Client: The target is an HTH arsR-type domain-containing protein from Alphaproteobacteria, possibly just one domain of it, and the binder is a nanobody.

Target sequence: MGRLIVLAEDLLRLLGSTNRLRIVERLVAGECSVKTLEAELAIRQPTLSQQLGELRKAGLVIDRREAQSVHYSMAPDHIEQVQRVLSALNGADAQRSHKPKSETRPVHAAQFGRVLSD

Starting nanobody: QVQLVESGGGSVQAGGSLRLSCAASGSISSFYAMAWFRQAPGKGREGVAVIGKLTLYYDAVKGRFTISQDNAKNTLYLQMNSLKPEDTAMYYCAATPGGYSGSLPYLQGYMKYWGQGTQVTVSS

Predicted structure:
Amino acid sequence: MGRLIVLAEDLLRLLGSTNRLRIVERLVAGECSVKTLEAELAIRQPTLSQQLGELRKAGLVIDRREAQSVHYSMAPDHIEQVQRVLSALNGADAQRSHKPKSETRPVHAAQFGRVLSD
Amino acid sequence: QVQLVESGGGSVQAGGSLRLSCAASGSISSFYAMAWFRQAPGKGREGVAVIGKLTLYYDAVKGRFTISQDNAKNTLYLQMNSLKPEDTAMYYCAATPGGYSGSLPYLQGYMKYWGQGTQVTVSS
Repeated sequence: MGRLIVLAEDLLRLLGSTNRLRIVERLVAGECSVKTLEAELAIRQPTLSQQLGELRKAGLVIDRREAQSVHYSMAPDHIEQVQRVLSALNGADAQRSHKPKSETRPVHAAQFGRVLSD
Repeated sequence: QVQLVESGGGSVQAGGSLRLSCAASGSISSFYAMAWFRQAPGKGREGVAVIGKLTLYYDAVKGRFTISQDNAKNTLYLQMNSLKPEDTAMYYCAATPGGYSGSLPYLQGYMKYWGQGTQVTVSS
């Protein structure tokens, strides 16, 4: 069975929010409860739920209810594409996570847009 | 109570083009997403393209098919170019007012409204 491929410009537009980007970065690593996302990312309610709602409304993430908890994960077909985009934004193709750098803006620059290299 | 009605299907030779339309009886701006699905004889129904916050295409049709919508006319479109015999199927319009997954195994189950389908036959 084939997969649905996200139009790249739409994905970049969706991820052009600091909070949505951080949430997606965490969820590509695995399923996570809303409570854990709030604690790990320090994104307070109601903002966290609003951003998760936007991602779910876009079809990028799926929610799963478990008793009184809500868990989010990446839609499976999109994990690889999202990982490639995140790598390009962070320059991870060259693997430069050891060396912090000066930053004059909070935006990211990538080969495809305005993401600044770290 | 939303009704979806497809039109524009037909028979064409390989390499040809068709444009499918899906007229909705209510405002399509209230949906989180609309989609085209297709079902070939003896096969399961599969997603073809989705339009919502993100636009998605089935990998086999990317670059050949274009999904679009006109909110003023409450109409969803599928422009199909460079048609191949394997594109032969009944094509269905669908819509969801709520959340959905862009993953094919789950996408169909999120769709609340469905049209009756329009046949596309590609020969040669």

How do they fit together?

Consultant: Every structure and binding outcome here is a computer prediction, with nothing measured. Numbering each chain sequentially, the nanobody's CDR2 runs along the target's N-terminal segment, forming backbone hydrogen bonds with Arg3, Ile5 and Leu7. CDR3 lies against target Gly59, Asp77 and His78, while Tyr32 in CDR1 rests on target Lys57.

Client: What does S101V do in CDR3?

Consultant: Predicted affinity decreases sharply. Ser101 only grazes target Gly59, Ile62 and Ala75, yet with valine the model finds no reliable binding mode. Such light contacts don't explain the loss. The starting design remains the current lead.

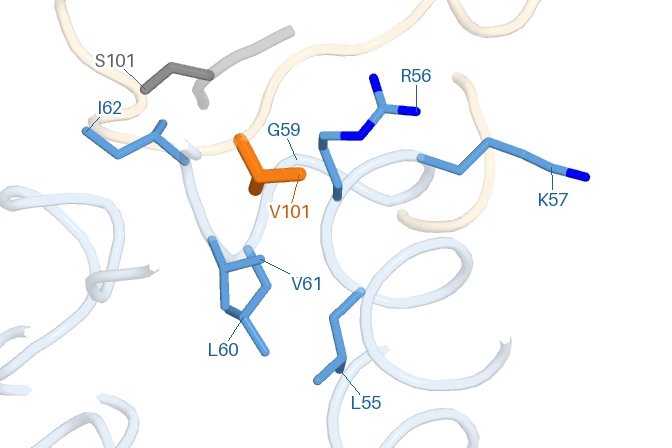
S101V is overlaid on the earlier pose near target Gly59 and Ile62, with the old side chain gray, the new one orange and target residues blue. Each close-up shows one of several predicted models, with close polar atoms joined by dashes; the discussion ignores those that don't recur across predictions.

Client: And T55I, in CDR2?

Consultant: It is a far poorer predicted binder. Thr55 pairs its backbone with target Leu7 and hydrogen-bonds to Asp10. Isoleucine has no hydroxyl to offer that carboxylate, which may be why no convincing complex emerges.

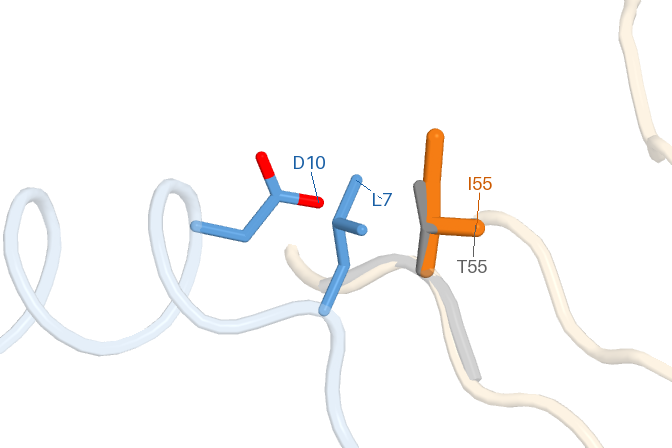
T55I is overlaid on the earlier pose beside target Leu7 and Asp10.

Client: What about S101G?

Consultant: Binding is much less likely, by the model. Serine's faint contacts give way to an uncertain placement of the whole nanobody. Glycine might make the loop too flexible, though that wouldn't account for valine's result.

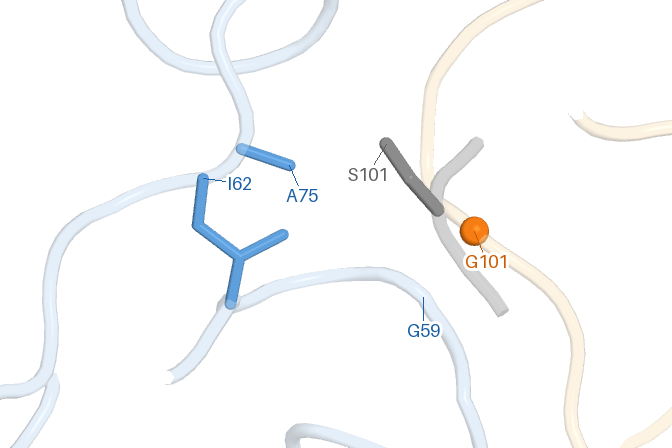
S101G is shown with target Gly59, Ile62 and Ala75.

Client: How does Y110T fare?

Consultant: Predicted affinity is lower. Neither side chain at this CDR3 position consistently touches the target, but binder Leu54 loses contact with target Leu60. The tyrosine may support the binding loops indirectly.

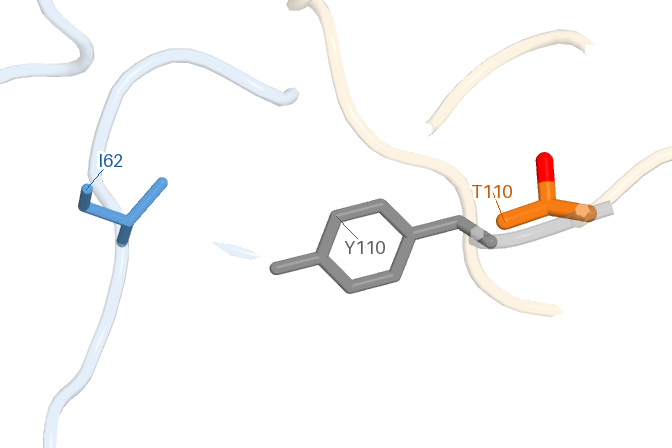
Y110T is shown with target Ile62.

Client: Suppose one step combines Y32N and Q108E?

Consultant: Predicted affinity increases, and this becomes the current lead. Asn32 keeps tyrosine's contact with target Lys57, and its amide adds a hydrogen bond to that residue's backbone. Position 108 in CDR3 has no lasting target contact before or after. The new bond is a plausible cause, but the two substitutions aren't separated.

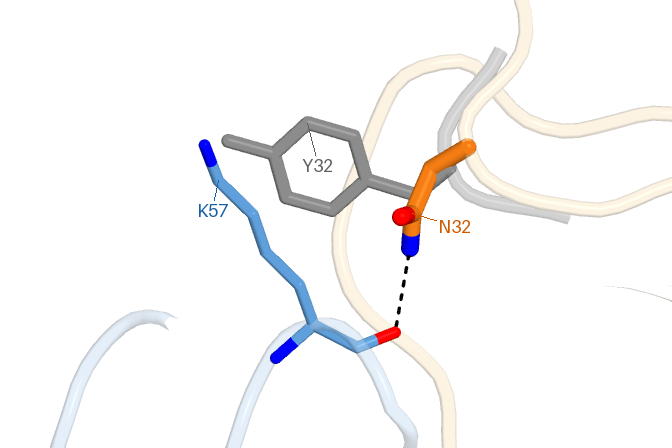
Y32N is shown beside target Lys57.

Client: What if N32Y comes with Y58A in CDR2?

Consultant: The pair is predicted to diminish binding greatly. It removes the asparagine that bonds to target Lys57 and the ring that lies on target Gly2, leaving no dependable structure. The starting design accommodates Tyr32, so suspicion falls on Ala58, without proof.

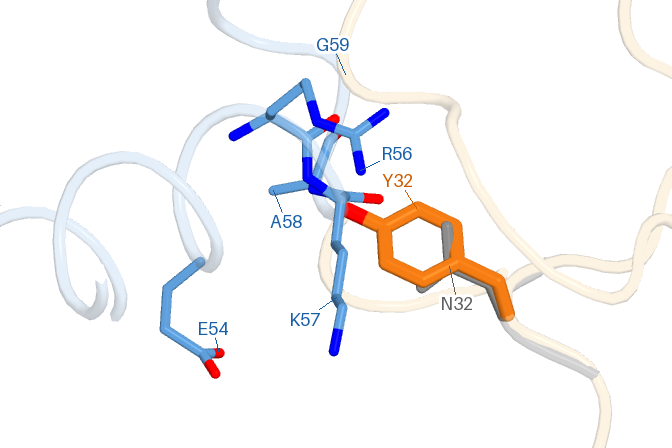
N32Y is overlaid on the earlier pose near target Lys57 and Ala58.

Client: How about T55V?

Consultant: Predicted affinity is far lower, and the docking becomes uncertain. Valine nearly matches threonine's shape, with a methyl in place of the hydroxyl. Taken with isoleucine, this suggests target Asp10 needs a polar partner.

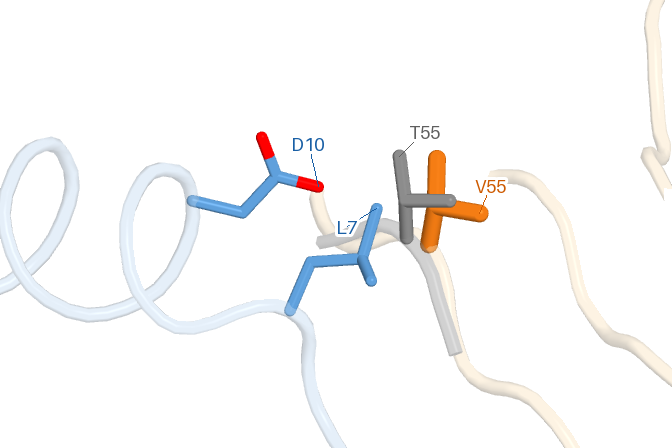
T55V is shown with target Leu7 and Asp10.

Client: And L54I together with L107Y?

Consultant: That variant is much less likely to bind, by the model, and has no trustworthy pose. Leu54 in CDR2 nestles among target Val6, Asp10, Leu14, Ala58 and Leu60, while Leu107 in CDR3 just brushes target Leu4. Isoleucine's earlier branch could fit badly, or tyrosine could crowd the interface.

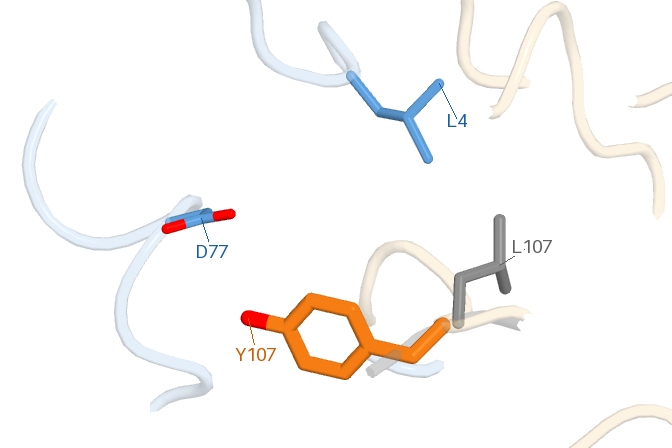
L107Y is overlaid on the earlier pose near target Leu4 and Asp77.

Client: What happens with S103F in CDR3?

Consultant: Predicted affinity decreases steeply. Ser103 sits against target Asp77 and hydrogen-bonds to it, whereas the phenylalanine variant can't be placed with confidence. A bulky, nonpolar ring probably suits this acidic spot poorly.

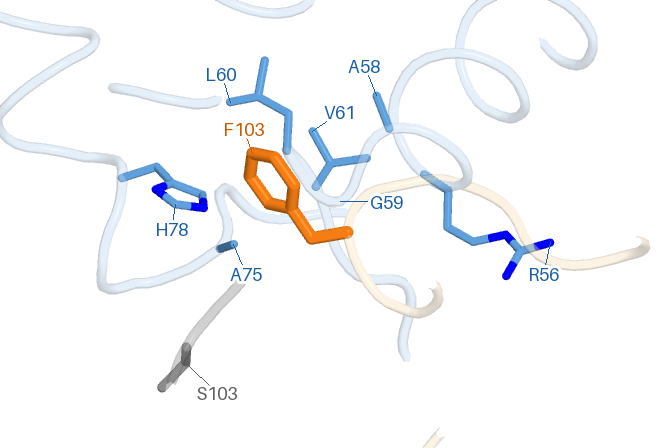
S103F is overlaid on the earlier pose near target Ala75 and His78.

Client: What do N32H and L104F do together?

Consultant: They make a much poorer predicted binder. His32 still touches target Lys57 but lacks the hydrogen bond. In CDR3, Phe104 gives up leucine's packing on target Arg3 and Leu4, bonding to Asp77 through its backbone instead. Binder Lys53 gains contact with target Leu14, apparently too little to compensate. Either substitution could be responsible.

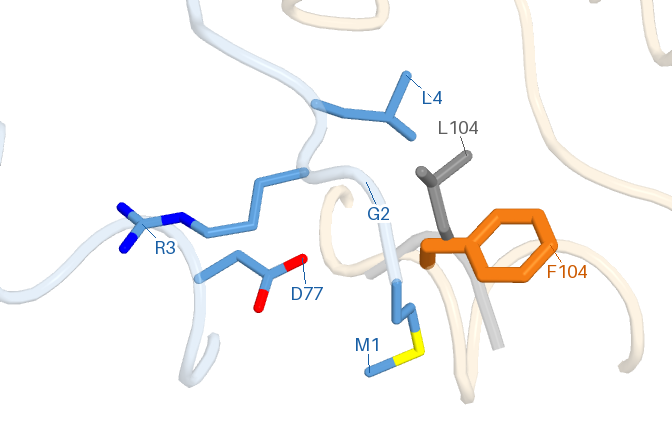
L104F is shown with target Arg3, Leu4 and Asp77.

Client: And Y58S?

Consultant: Predicted affinity is much lower, with no clear binding mode. Target Gly2 has no side chain, so Tyr58 can lie against its exposed backbone. Serine is probably too small to cover that surface.

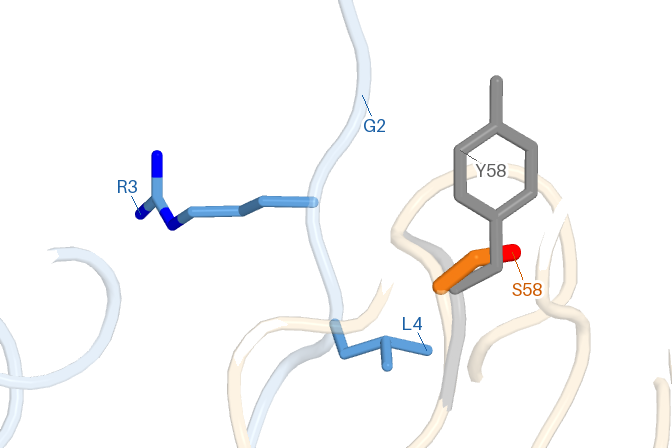
Y58S is overlaid on the earlier pose beside target Gly2, Arg3 and Leu4.

Client: What does G99P do in CDR3?

Consultant: It is predicted to boost binding and joins the current lead. Gly99 scarcely reaches target Arg56, while proline's ring packs against it. Proline also restricts the backbone, which may hold the loop in a useful shape.

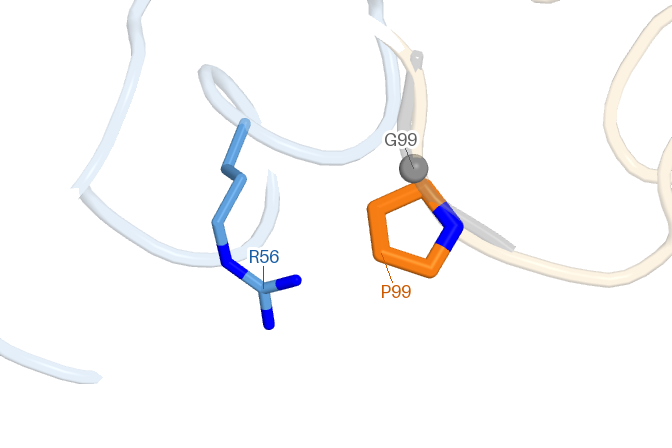
G99P is shown beside target Arg56.

Client: What about S101V on this background?

Consultant: Here predicted affinity is higher, so the current lead takes Val101. Serine's glancing contacts become hydrophobic packing on target Ile62, and binder Ser103 picks up a hydrogen bond to target Asp77. The same substitution is strongly disfavored in the starting design. Perhaps Pro99 positions the loop for valine, but Asn32 and Glu108 are also new since then.

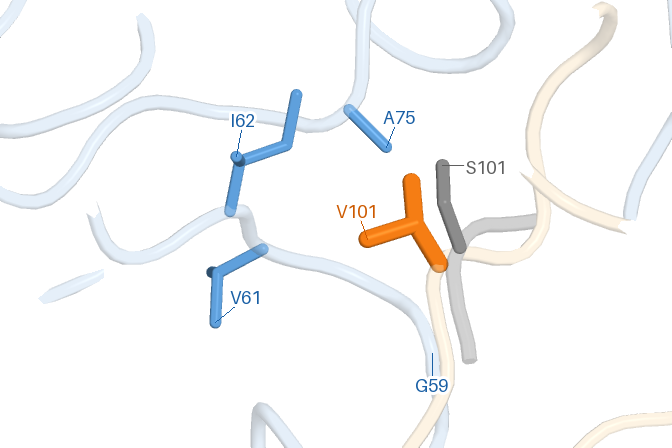
S101V is shown with target Gly59, Val61, Ile62 and Ala75.

Client: How does Y58E fare?

Consultant: Predicted affinity decreases greatly, and the complex is no longer well defined. Glutamate is longer than serine, but its flexible, charged side chain seems a poor replacement for a flat ring on target Gly2.

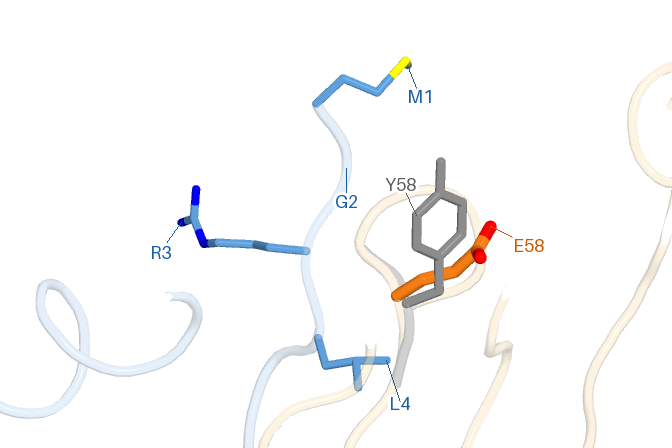
Y58E is overlaid on the earlier pose beside target Met1 through Leu4.

Client: And Y58F?

Consultant: Predicted affinity is about the same, and the current lead keeps tyrosine. Phenylalanine still lies on target Gly2, suggesting that the ring matters and the hydroxyl is dispensable. Binder Ser103 loses a hydrogen bond to target Asp77 at no evident cost.

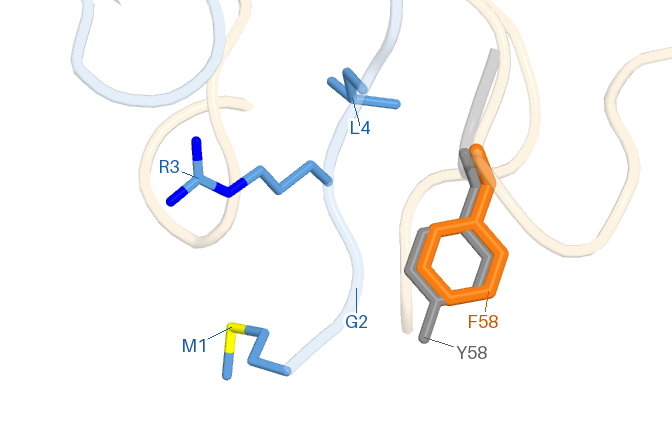
Y58F is shown beside target Met1 through Leu4.

Client: What about L54G?

Consultant: The result is a far poorer predicted binder, with no credible pose. Glycine removes the whole side chain lodged among target Val6, Asp10, Leu14, Ala58 and Leu60, presumably emptying a largely hydrophobic pocket and loosening CDR2.

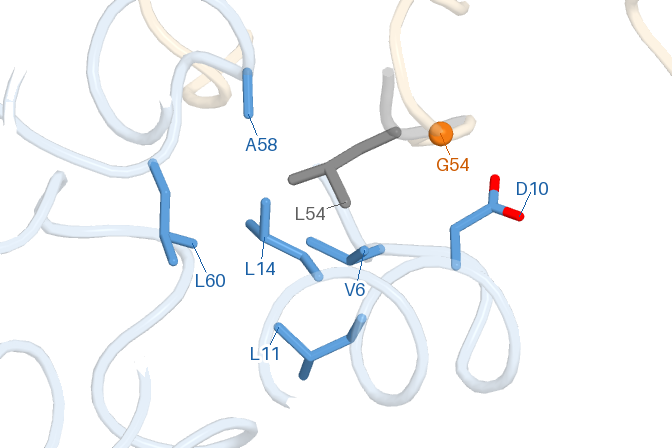
L54G is overlaid on the earlier pose near target Val6, Leu14, Ala58 and Leu60.

Client: Which design comes out best overall?

Consultant: The one carrying Y32N, G99P, S101V and Q108E. Its predicted affinity is far higher than the starting design's, and its interface is modelled with confidence.

Its sequence is: QVQLVESGGGSVQAGGSLRLSCAASGSISSFNAMAWFRQAPGKGREGVAVIGKLTLYYDAVKGRFTISQDNAKNTLYLQMNSLKPEDTAMYYCAATPGPYVGSLPYLEGYMKYWGQGTQVTVSS

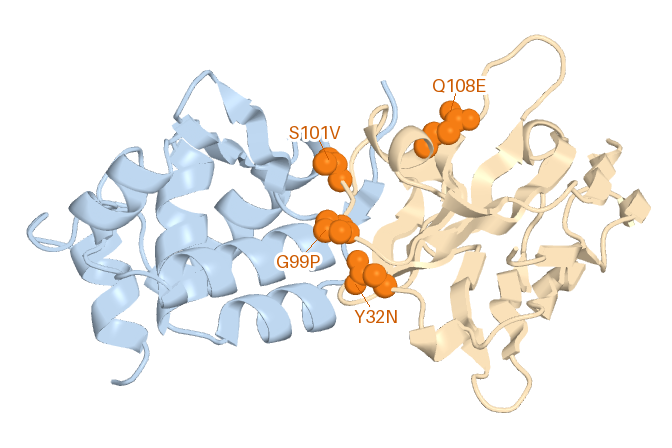
The whole final complex shows the target in pale blue and the binder in pale orange, with side chains that differ from the start as orange spheres.

Client: So what does this target want from a binder?

Consultant: The predictions favor a CDR2 that pairs with the target's N-terminal backbone and offers three kinds of side chain: leucine at 54 for the hydrophobic pocket, threonine's hydroxyl at 55 for target Asp10, and an aromatic ring at 58 for target Gly2.

In CDR3, they favor Pro99 against target Arg56, a small polar Ser103 at target Asp77, and Val101 on target Ile62, though valine helps only with the other retained substitutions present. Asn32, bonded to the backbone of target Lys57, is favored as a pair with Glu108. Keeping Leu104 and Leu107 is prudent, although neither is changed alone.

They argue against glycine at 54 or 101, nonpolar replacements at 55, small or acidic residues at 58, a bulky ring at 103, and threonine in place of Tyr110, even though that position makes no steady contact with the target.